Designing a nanobody against a Pseudomonas PqqD family chaperone

A phenylalanine on one of the target's helices marks this binding site, forming a greasy patch with nearby aliphatic side chains amid a scattering of acidic ones. The target is a Pseudomonas PqqD family chaperone of lasso peptide biosynthesis, and the binder is a nanobody. All structures here, and all verdicts on whether binding rises, falls or holds, are computed rather than measured.

Target sequence: MSEITLSTHLSRVPDLIATEMDGDLVMMSIEKGQYFGIGGIGSRVWTLLETPMSIADLARIILQEYEVDEVTCQADLLTFAQDLLDHGVVRAS

Starting nanobody: DVQLQASGGGSVQAGGSLRLSCVASQNIFGRGSAGWYRQVPGSQRERVALIDGSRTSYAGSVEGRFTISRDNAKNSIYLQMNNLKPEDSAVYYCRAEVFYSYWGQGTQVTVSS

Modelled complex:
Amino acid sequence: MSEITLSTHLSRVPDLIATEMDGDLVMMSIEKGQYFGIGGIGSRVWTLLETPMSIADLARIILQEYEVDEVTCQADLLTFAQDLLDHGVVRAS
Amino acid sequence: DVQLQASGGGSVQAGGSLRLSCVASQNIFGRGSAGWYRQVPGSQRERVALIDGSRTSYAGSVEGRFTISRDNAKNSIYLQMNNLKPEDSAVYYCRAEVFYSYWGQGTQVTVSS
């Protein structure tokens, strides 16, 4: 169980502690026991995940809101999604 | 790993101008938004300028005096600061906002009366 795709759905792990610091959203990594920050597009993705969503749907919304290249955005989002999974802050289905 | 290098700070008299530069080690400024922030000791960082594609926005305190620009071929963003005031004195940080935030090390701007 290791490879995510654009069809993978993400949902937030419940009861995470998150706070805003210097314009970034700061969260505790459950798996790494460290704080990490996300901002810009990452913060928007986190907001969208108030409802479980596929990575394809996340990318579609981001592409409507930001002036970024589609192929690059999809690749970066897959990398970001994998990193969120590794931090234990989201689940995949 | 992405590294941002800020430069162009210095000392200037009130009413003067400075141009800040920020160079990224990778082509990231076209992959999301980017901006300039400033911080005086004891305060939170304040966003002063943001660029996202063709769109720009500014803090009210600097609007009309500061201009952010981007040169993707040089992996760089800039902040042109005109009509500087003593209250503009701060450490200025560049930031790239893709899915994570990347910050430069800061460059000091000092404006004397």
């Amino acid at each position: 169980m290791s490879e995510i795709t654009l069809s993978t759905h993400l949902s937030r792990v419940p009861d995470l502690i998150a706070t805003e610091m210097d314009g970034d959203l700061v969260m505790m990594s459950i798996e790494k026991g460290q704080y990490f920050g996300i901002g810009g597009i990452g913060s928007r993705v986190w907001t969208l995940l108030e409802t479980p969503m596929s990575i394809a749907d996340l990318a579609r919304i981001i592409l409507q809101e930001y002036e970024v290249d589609e192929v690059t955005c999809q690749a970066d989002l897959l990398t970001f999604a994998q990193d969120l999974l590794d931090h234990g802050v989201v689940r995949a289905s | 790993d992405v590294q941002l290098q800020a430069s162009g700070g210095g000392s200037v008299q009130a009413g003067g101008s400075l141009r800040l530069s920020c160079v990224a080690s990778q082509n990231i400024f076209g992959r999301g938004s980017a901006g300039w922030y400033r911080q005086v000791p004891g305060s939170q960082r304040e966003r002063v300028a943001l660029i996202d594609g063709s769109r720009t926005s500014y803090a009210g305190s600097v609007e009309g005096r500061f201009t952010i620009s981007r040169d993707n071929a040089k992996n760089s963003i800039y902040l042109q600061m005109n009509n500087l005031k003593p209250e503009d004195s701060a450490v200025y940080y560049c930031r790239a906002e893709v899915f994570y935030s990347y910050w430069g090390q800061g460059t000091q701007v000092t404006v004397s009366s």

Numbering runs sequentially along each chain, not by an antibody scheme. At the start, the binder's CDR3 loop lays Phe99 and Tyr100 against that phenylalanine, the target's Phe80, while binder Arg95 and Ser101 engage target Asp24. Arg31 of CDR1 pairs with target Asp76, and CDR2 meets the target from Glu65 to Glu67. Every substitution is in the binder, and each variant is made from and compared with the working design, the best one so far.

1. Q: Is Tyr100Arg a predicted upgrade? A: No, it is a large predicted downgrade. In CDR3, Tyr100 rests against the target's Ile38, Phe80 and Asp83 and hydrogen bonds to Asp83. With arginine, no reliable binding arrangement emerges. A positive charge might seem to suit Asp83, but a flexible, charged chain is probably a poor replacement for a ring lying on hydrophobic residues.

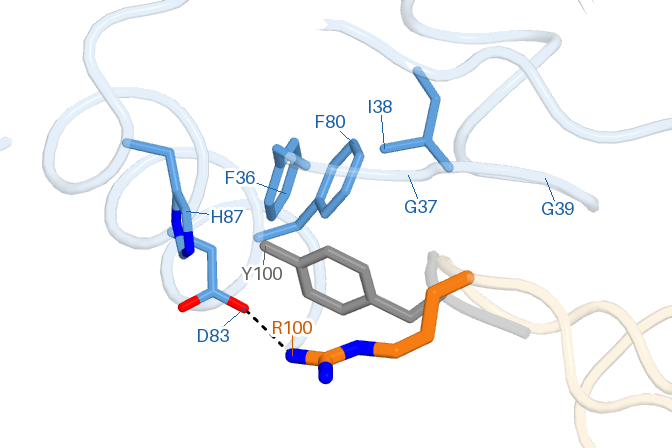
Tyr100Arg near target Ile38, Phe80 and Asp83, with the old side chain gray, the new one orange and the target's residues blue. In every panel, a dashed line is a polar contact in that particular model; the text goes by what most predictions agree on, which may be fewer bonds.

2. Q: After Arg95Asp and Phe99His, is the binder expected to attach better? A: No, it is expected to attach far less well. Binder Arg95 forms a salt bridge with target Asp24, and Phe99 nestles among target Ile41, Gly42, Val45, Asp76, Leu77 and Phe80. The variant cannot be placed with confidence. Setting an acid opposite an acid could be responsible, as could putting a polar ring in a greasy pocket.

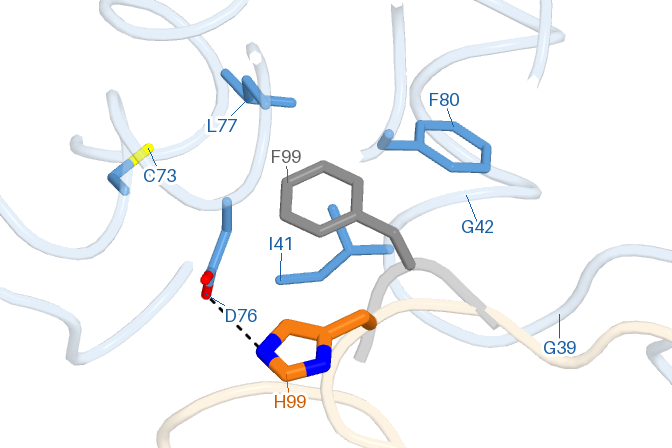
Phe99His with target Ile41, Gly42, Leu77 and Phe80.

3. Q: How does the variant with Ala34Met and Val98Gly compare with the working design? A: It probably matches it in predicted binding, and is not kept. Position 34 in CDR1 has no lasting target contact either way. Gly98 retains valine's backbone hydrogen bond to target Ile41, which needs no side chain, and binder Gly30 gains a backbone bond to target Asp69. The valine side chain seems to contribute little, although the two substitutions could offset each other.

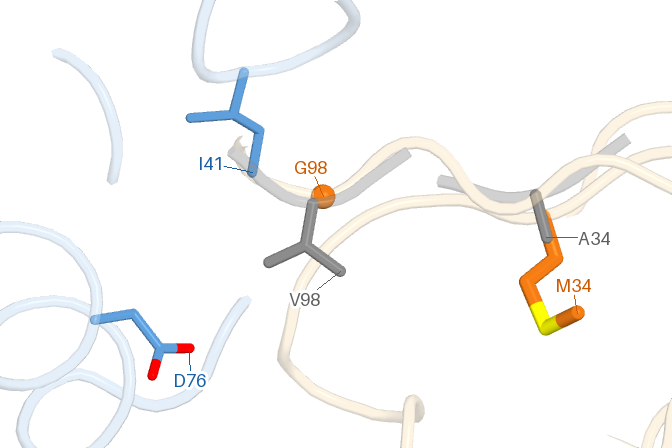
Val98Gly and Ala34Met, shown with target Ile41 and Asp76.

4. Q: Does Tyr100Trp make the binder stick better in the model? A: No, it makes predicted binding much worse. Tyrosine's contacts with target Ile38, Phe80 and Asp83 give way to an uncertain placement. Tryptophan is aromatic and can donate a hydrogen bond, but it is bulkier and holds its donor elsewhere, so aromatic character alone appears insufficient.

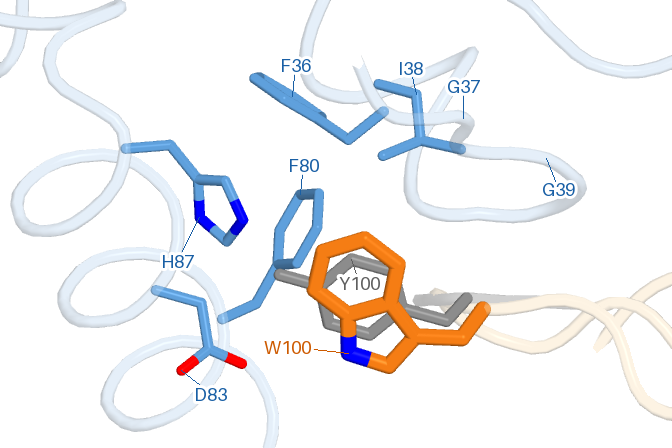
Tyr100Trp beside target Ile38, Phe80 and Asp83.

5. Q: Can the variant with Arg95Tyr and Val98Leu be expected to out-bind the working design? A: No, it is predicted to fall far short. Tyrosine cannot reproduce Arg95's salt bridge with target Asp24, and leucine adds bulk where Val98's backbone bonds to target Ile41. No dependable model of the complex results. The lost charge is a plausible cause, but leucine may share the blame.

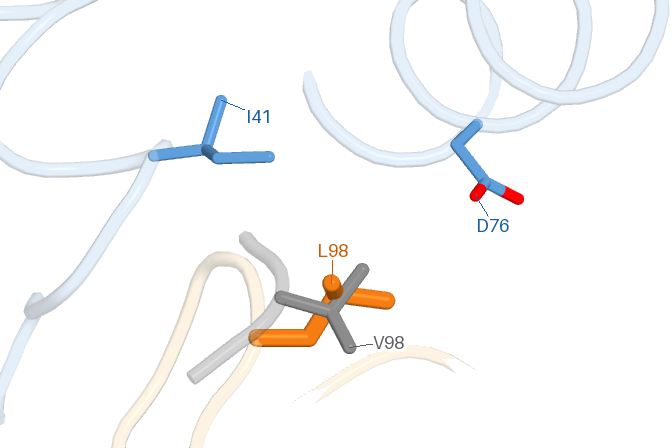
Val98Leu next to target Ile41 and Asp76.

6. Q: Which direction does predicted affinity move with Phe99His and Tyr100Thr? A: Steeply downward. Both CDR3 rings that cover target Phe80 are replaced, and the binder finds no convincing position. Histidine is more polar than phenylalanine, and threonine is probably too short to span target Ile38 and Asp83. Their separate costs remain unknown.

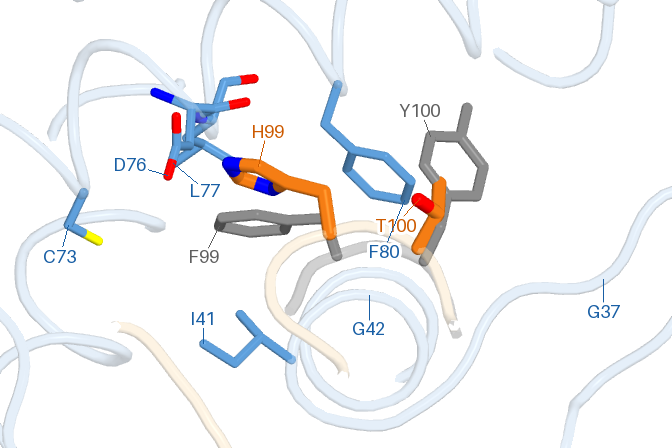
Phe99His and Tyr100Thr, laid onto the earlier design's pose, with target Ile41, Leu77 and Phe80.

7. Q: Is Val98His an upgrade in the predictions? A: Yes, a predicted upgrade, and it becomes the working design. His98 keeps the backbone bond to target Ile41, and its ring now rests on and hydrogen bonds to target Asp76. Binder Glu97 eases away from target Gly40. The gain likely comes from offering a polar partner to a carboxylate, something valine cannot do.

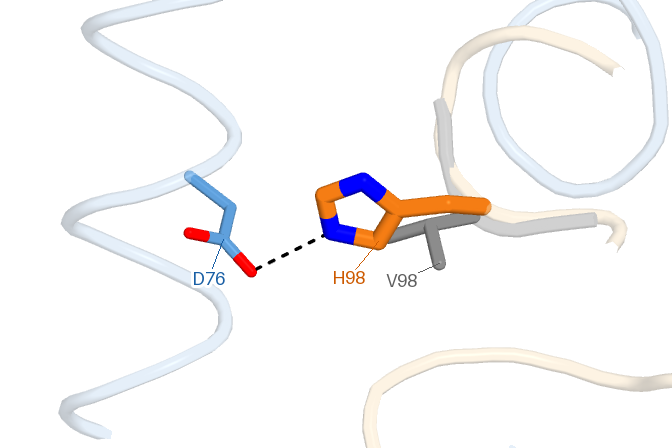
Val98His beside target Asp76.

8. Q: After Asp52Ala, is the binder expected to attach better than before? A: No, it is expected to attach less well. In the working design, Asp52 of CDR2 leans on target Tyr66 and hydrogen bonds to the backbone of target Glu67. Alanine merely grazes Glu67. Removing a negative charge near acidic residues might seem attractive, but the lost reach and hydrogen bonding apparently matter more.

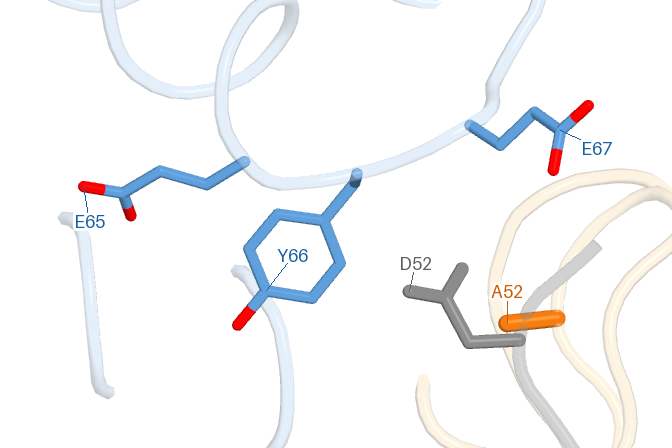
Asp52Ala with target Glu65, Tyr66 and Glu67.

9. Q: How does the variant with Gly30Asn and Arg95Lys compare with the working design? A: It probably outperforms it in predicted binding, and both substitutions are carried forward. In CDR1, Gly30 brushes target Val68, and Asn30 brushes Glu67 as well. Lys95 preserves the salt bridge with target Asp24, so either basic residue can make that pairing. These small differences do not explain the gain, and neither substitution can claim it alone.

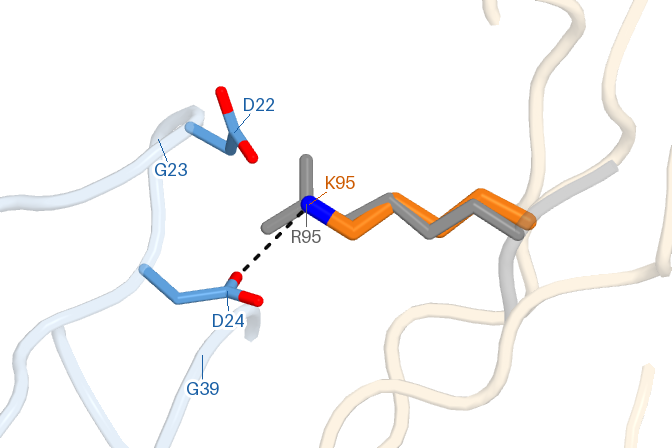
Arg95Lys near target Asp22 and Asp24.

10. Q: Do Arg31Gln and Tyr100Phe make the binder stick better in the model? A: No, they make predicted binding much worse. Arg31 lies against target Thr72 and forms a salt bridge with Asp76, while Tyr100's hydroxyl bonds to target Asp83. The variant lacks both the charge and the hydroxyl, and its placement is unreliable. Two seemingly mild changes each remove a partner for a target acid, and either could be costly.

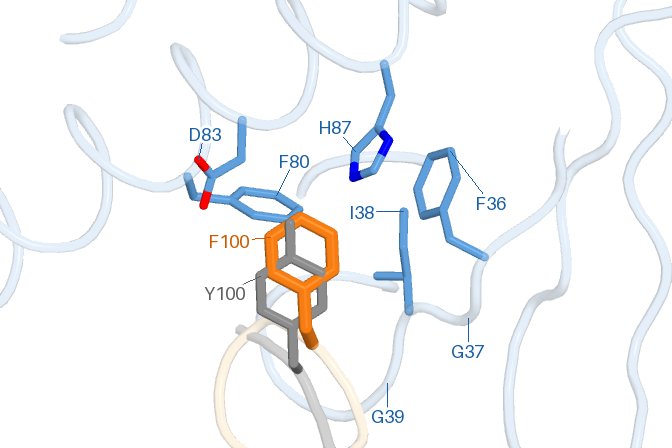
Tyr100Phe with target Ile38, Phe80 and Asp83.

11. Q: Can the Tyr100Pro variant be expected to out-bind the working design? A: No, it is predicted to fall far short. Proline only skims target Gly39 and Gly40, giving up tyrosine's contacts with Ile38, Phe80 and Asp83. Binder Ser33 gains contact with target Tyr66, but binder Phe99 loses touch with target Val45. That suggests position 100 also helps seat its neighbour.

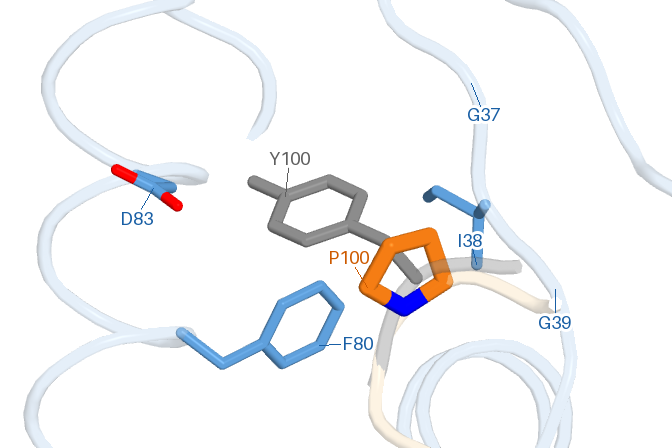
Tyr100Pro near target Ile38, Gly39, Phe80 and Asp83.

12. Q: Which direction does predicted affinity move with Arg31Glu and Ser101Met? A: Sharply downward. Glutamate puts a negative charge where Arg31 pairs with target Asp76, and methionine removes the CDR3 hydroxyl that bonds to target Asp24. No trustworthy complex emerges. Repulsion and a lost hydrogen bond are both reasonable explanations, and this variant cannot separate them.

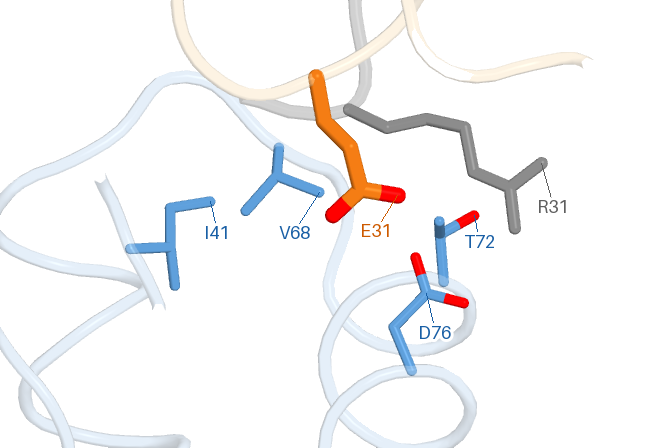
Arg31Glu with target Thr72 and Asp76.

13. Q: Are Gly32Val and Glu97Tyr together a predicted upgrade? A: No, a large predicted downgrade. Gly32 of CDR1 lightly touches target Ile41 and Val68, and Glu97 of CDR3 lightly touches target Gly40 and Ile41. With both enlarged, the binder has no clear resting position. Crowding is a possibility, since a light contact need not mean spare room.

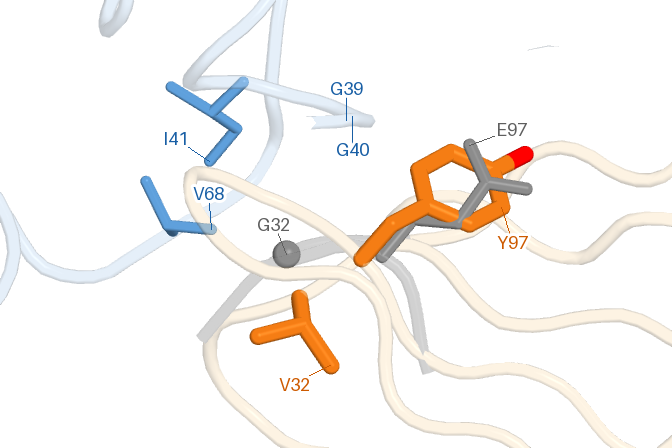
Glu97Tyr and Gly32Val, laid onto the earlier design's pose, with target Gly40, Ile41 and Val68.

14. Q: After Glu97Tyr alone, is the binder expected to attach better? A: No, it is expected to attach far less well, so the previous loss does not require Gly32Val. Tyrosine presses on the target's loop at Gly39 and Gly40, which glutamate only approaches. The contacts do not explain the loss, though a rigid ring may fit poorly against this stretch of bare backbone.

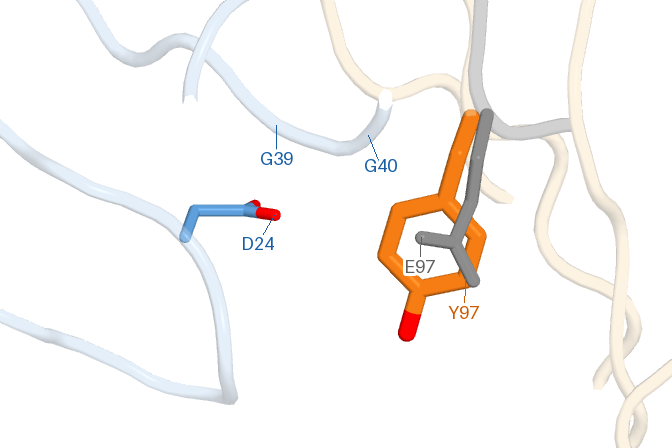
Glu97Tyr beside target Asp24, Gly39 and Gly40.

15. Q: How does Tyr100Phe alone compare with the working design? A: It probably underperforms it, by a wide predicted margin. Phenylalanine keeps the ring that could cover target Ile38 and Phe80, yet the complex cannot be modelled with confidence. Only the hydroxyl is missing, which points to the hydrogen bond with target Asp83 as important. This substitution would be enough to account for the loss in variant 10.

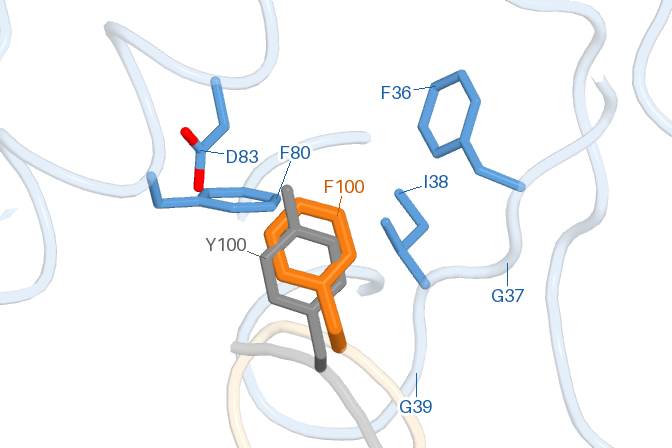
Tyr100Phe among target Ile38, Phe80 and Asp83.

16. Q: Does Glu97His make the binder stick better in the model? A: No, it makes predicted binding much worse. Glutamate's faint contacts with target Gly40 and Ile41 give way to an unsettled placement. Since tyrosine also fares badly, rings may be unwelcome here, or glutamate may help shape CDR3. Its target contacts alone do not account for its importance.

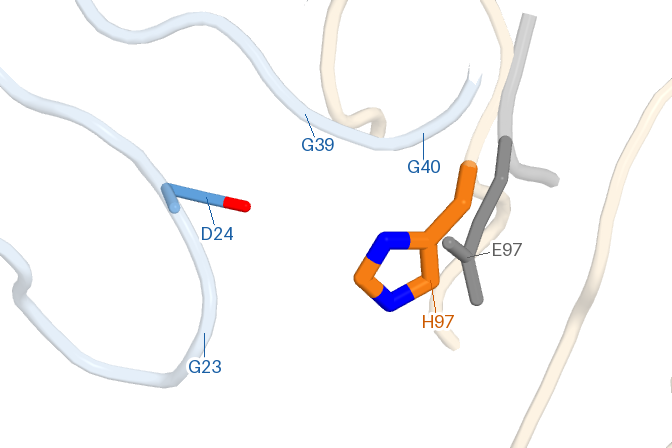
Glu97His near target Asp24, Gly39 and Gly40.

17. Q: Can the variant with Ser54Arg and His98Gly be expected to out-bind the working design? A: No, it is predicted to fall far short. Gly98 keeps the backbone bond to target Ile41 but loses hold of Asp76. In CDR2, Arg54 retains the backbone bond to target Glu67 but not serine's side-chain bond. Binder Asp52 and Arg55 also lose their polar links to target Glu65 and Glu67. Both loops suffer, so the loss is probably shared.

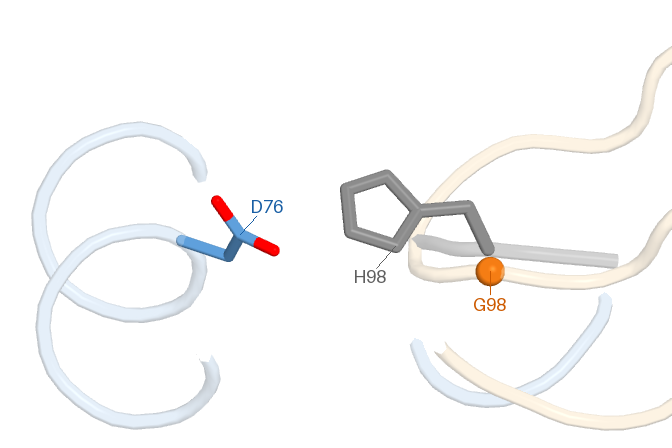
His98Gly beside target Asp76.

18. Q: Which direction does predicted affinity move with Arg31Tyr and Tyr100Ile? A: Far downward. Tyr31 meets target Ile41, Tyr66 and Val68, and trades the Asp76 salt bridge for a hydrogen bond. Ile100 touches target Phe36 and Phe80 but abandons Ile38 and Asp83. Elsewhere, binder Lys95 and Trp103 reach target Asp22 and His98 settles against target Ile41, while binder Asp52 and Ser54 lose contacts along target Tyr66 and Glu67. The new contacts apparently cannot replace the specific ones surrendered.

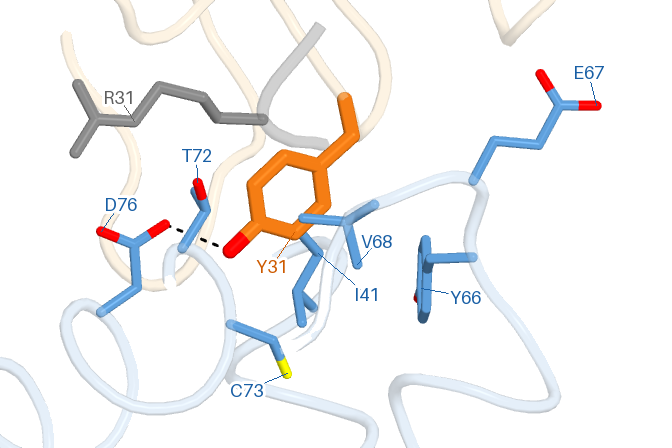
Arg31Tyr with target Ile41, Tyr66, Val68 and Asp76.

19. Q: Is Asp52Asn a predicted upgrade? A: Yes, a predicted upgrade, and it is kept. Asn52 preserves the contact with target Tyr66 and the bond to Glu67's backbone, and adds a bond to Glu65's backbone. Binder Ser33 also comes to rest on target Tyr66. The amide can donate hydrogen bonds as aspartate cannot, and it likely sheds an unfavorable charge without sacrificing the reach that alanine lacks.

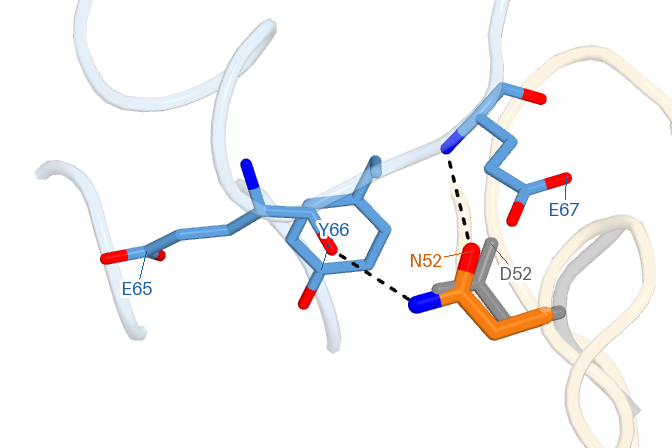
Asp52Asn with target Glu65, Tyr66 and Glu67.

The best design overall carries Gly30Asn, Asp52Asn, Arg95Lys and Val98His. It is predicted to bind far better than the starting nanobody, and its interface is modelled with confidence.

Final sequence: DVQLQASGGGSVQAGGSLRLSCVASQNIFNRGSAGWYRQVPGSQRERVALINGSRTSYAGSVEGRFTISRDNAKNSIYLQMNNLKPEDSAVYYCKAEHFYSYWGQGTQVTVSS

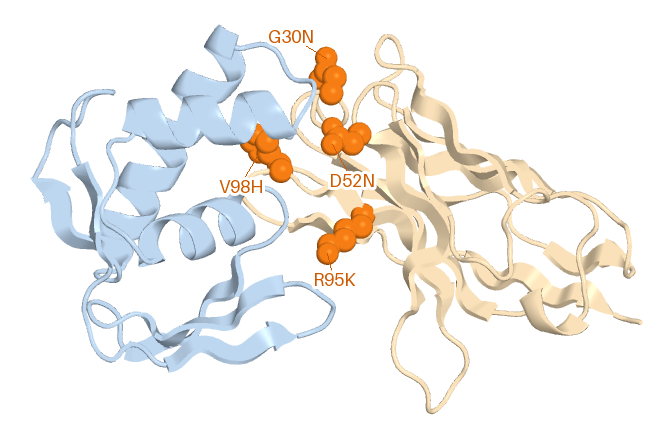
The whole final complex, with the target pale blue, the binder pale orange and the side chains that differ from the start as orange spheres.

The predictions favor an aromatic centre in CDR3. Binder Phe99 fills the hydrophobic pocket around target Ile41, Val45, Leu77 and Phe80, though it is never changed alone. Position 100 needs tyrosine, whose ring covers target Ile38 and Phe80 while its hydroxyl reaches Asp83.

Around that centre, the predictions favor partners for the target's acids: binder Arg31 and His98 for Asp76, Lys95 and Ser101 for Asp24, and Ser54 and Arg55 for Glu67. At binder position 52, they prefer a neutral amide that bonds to the target's backbone. The evidence is most direct for His98 and Asn52, as the other polar positions are changed only in pairs or not at all.

The predictions argue against replacing Tyr100, putting a ring at position 97 or trimming position 52 to alanine. Less directly, they discourage removing or reversing the positive charges at binder positions 31 and 95.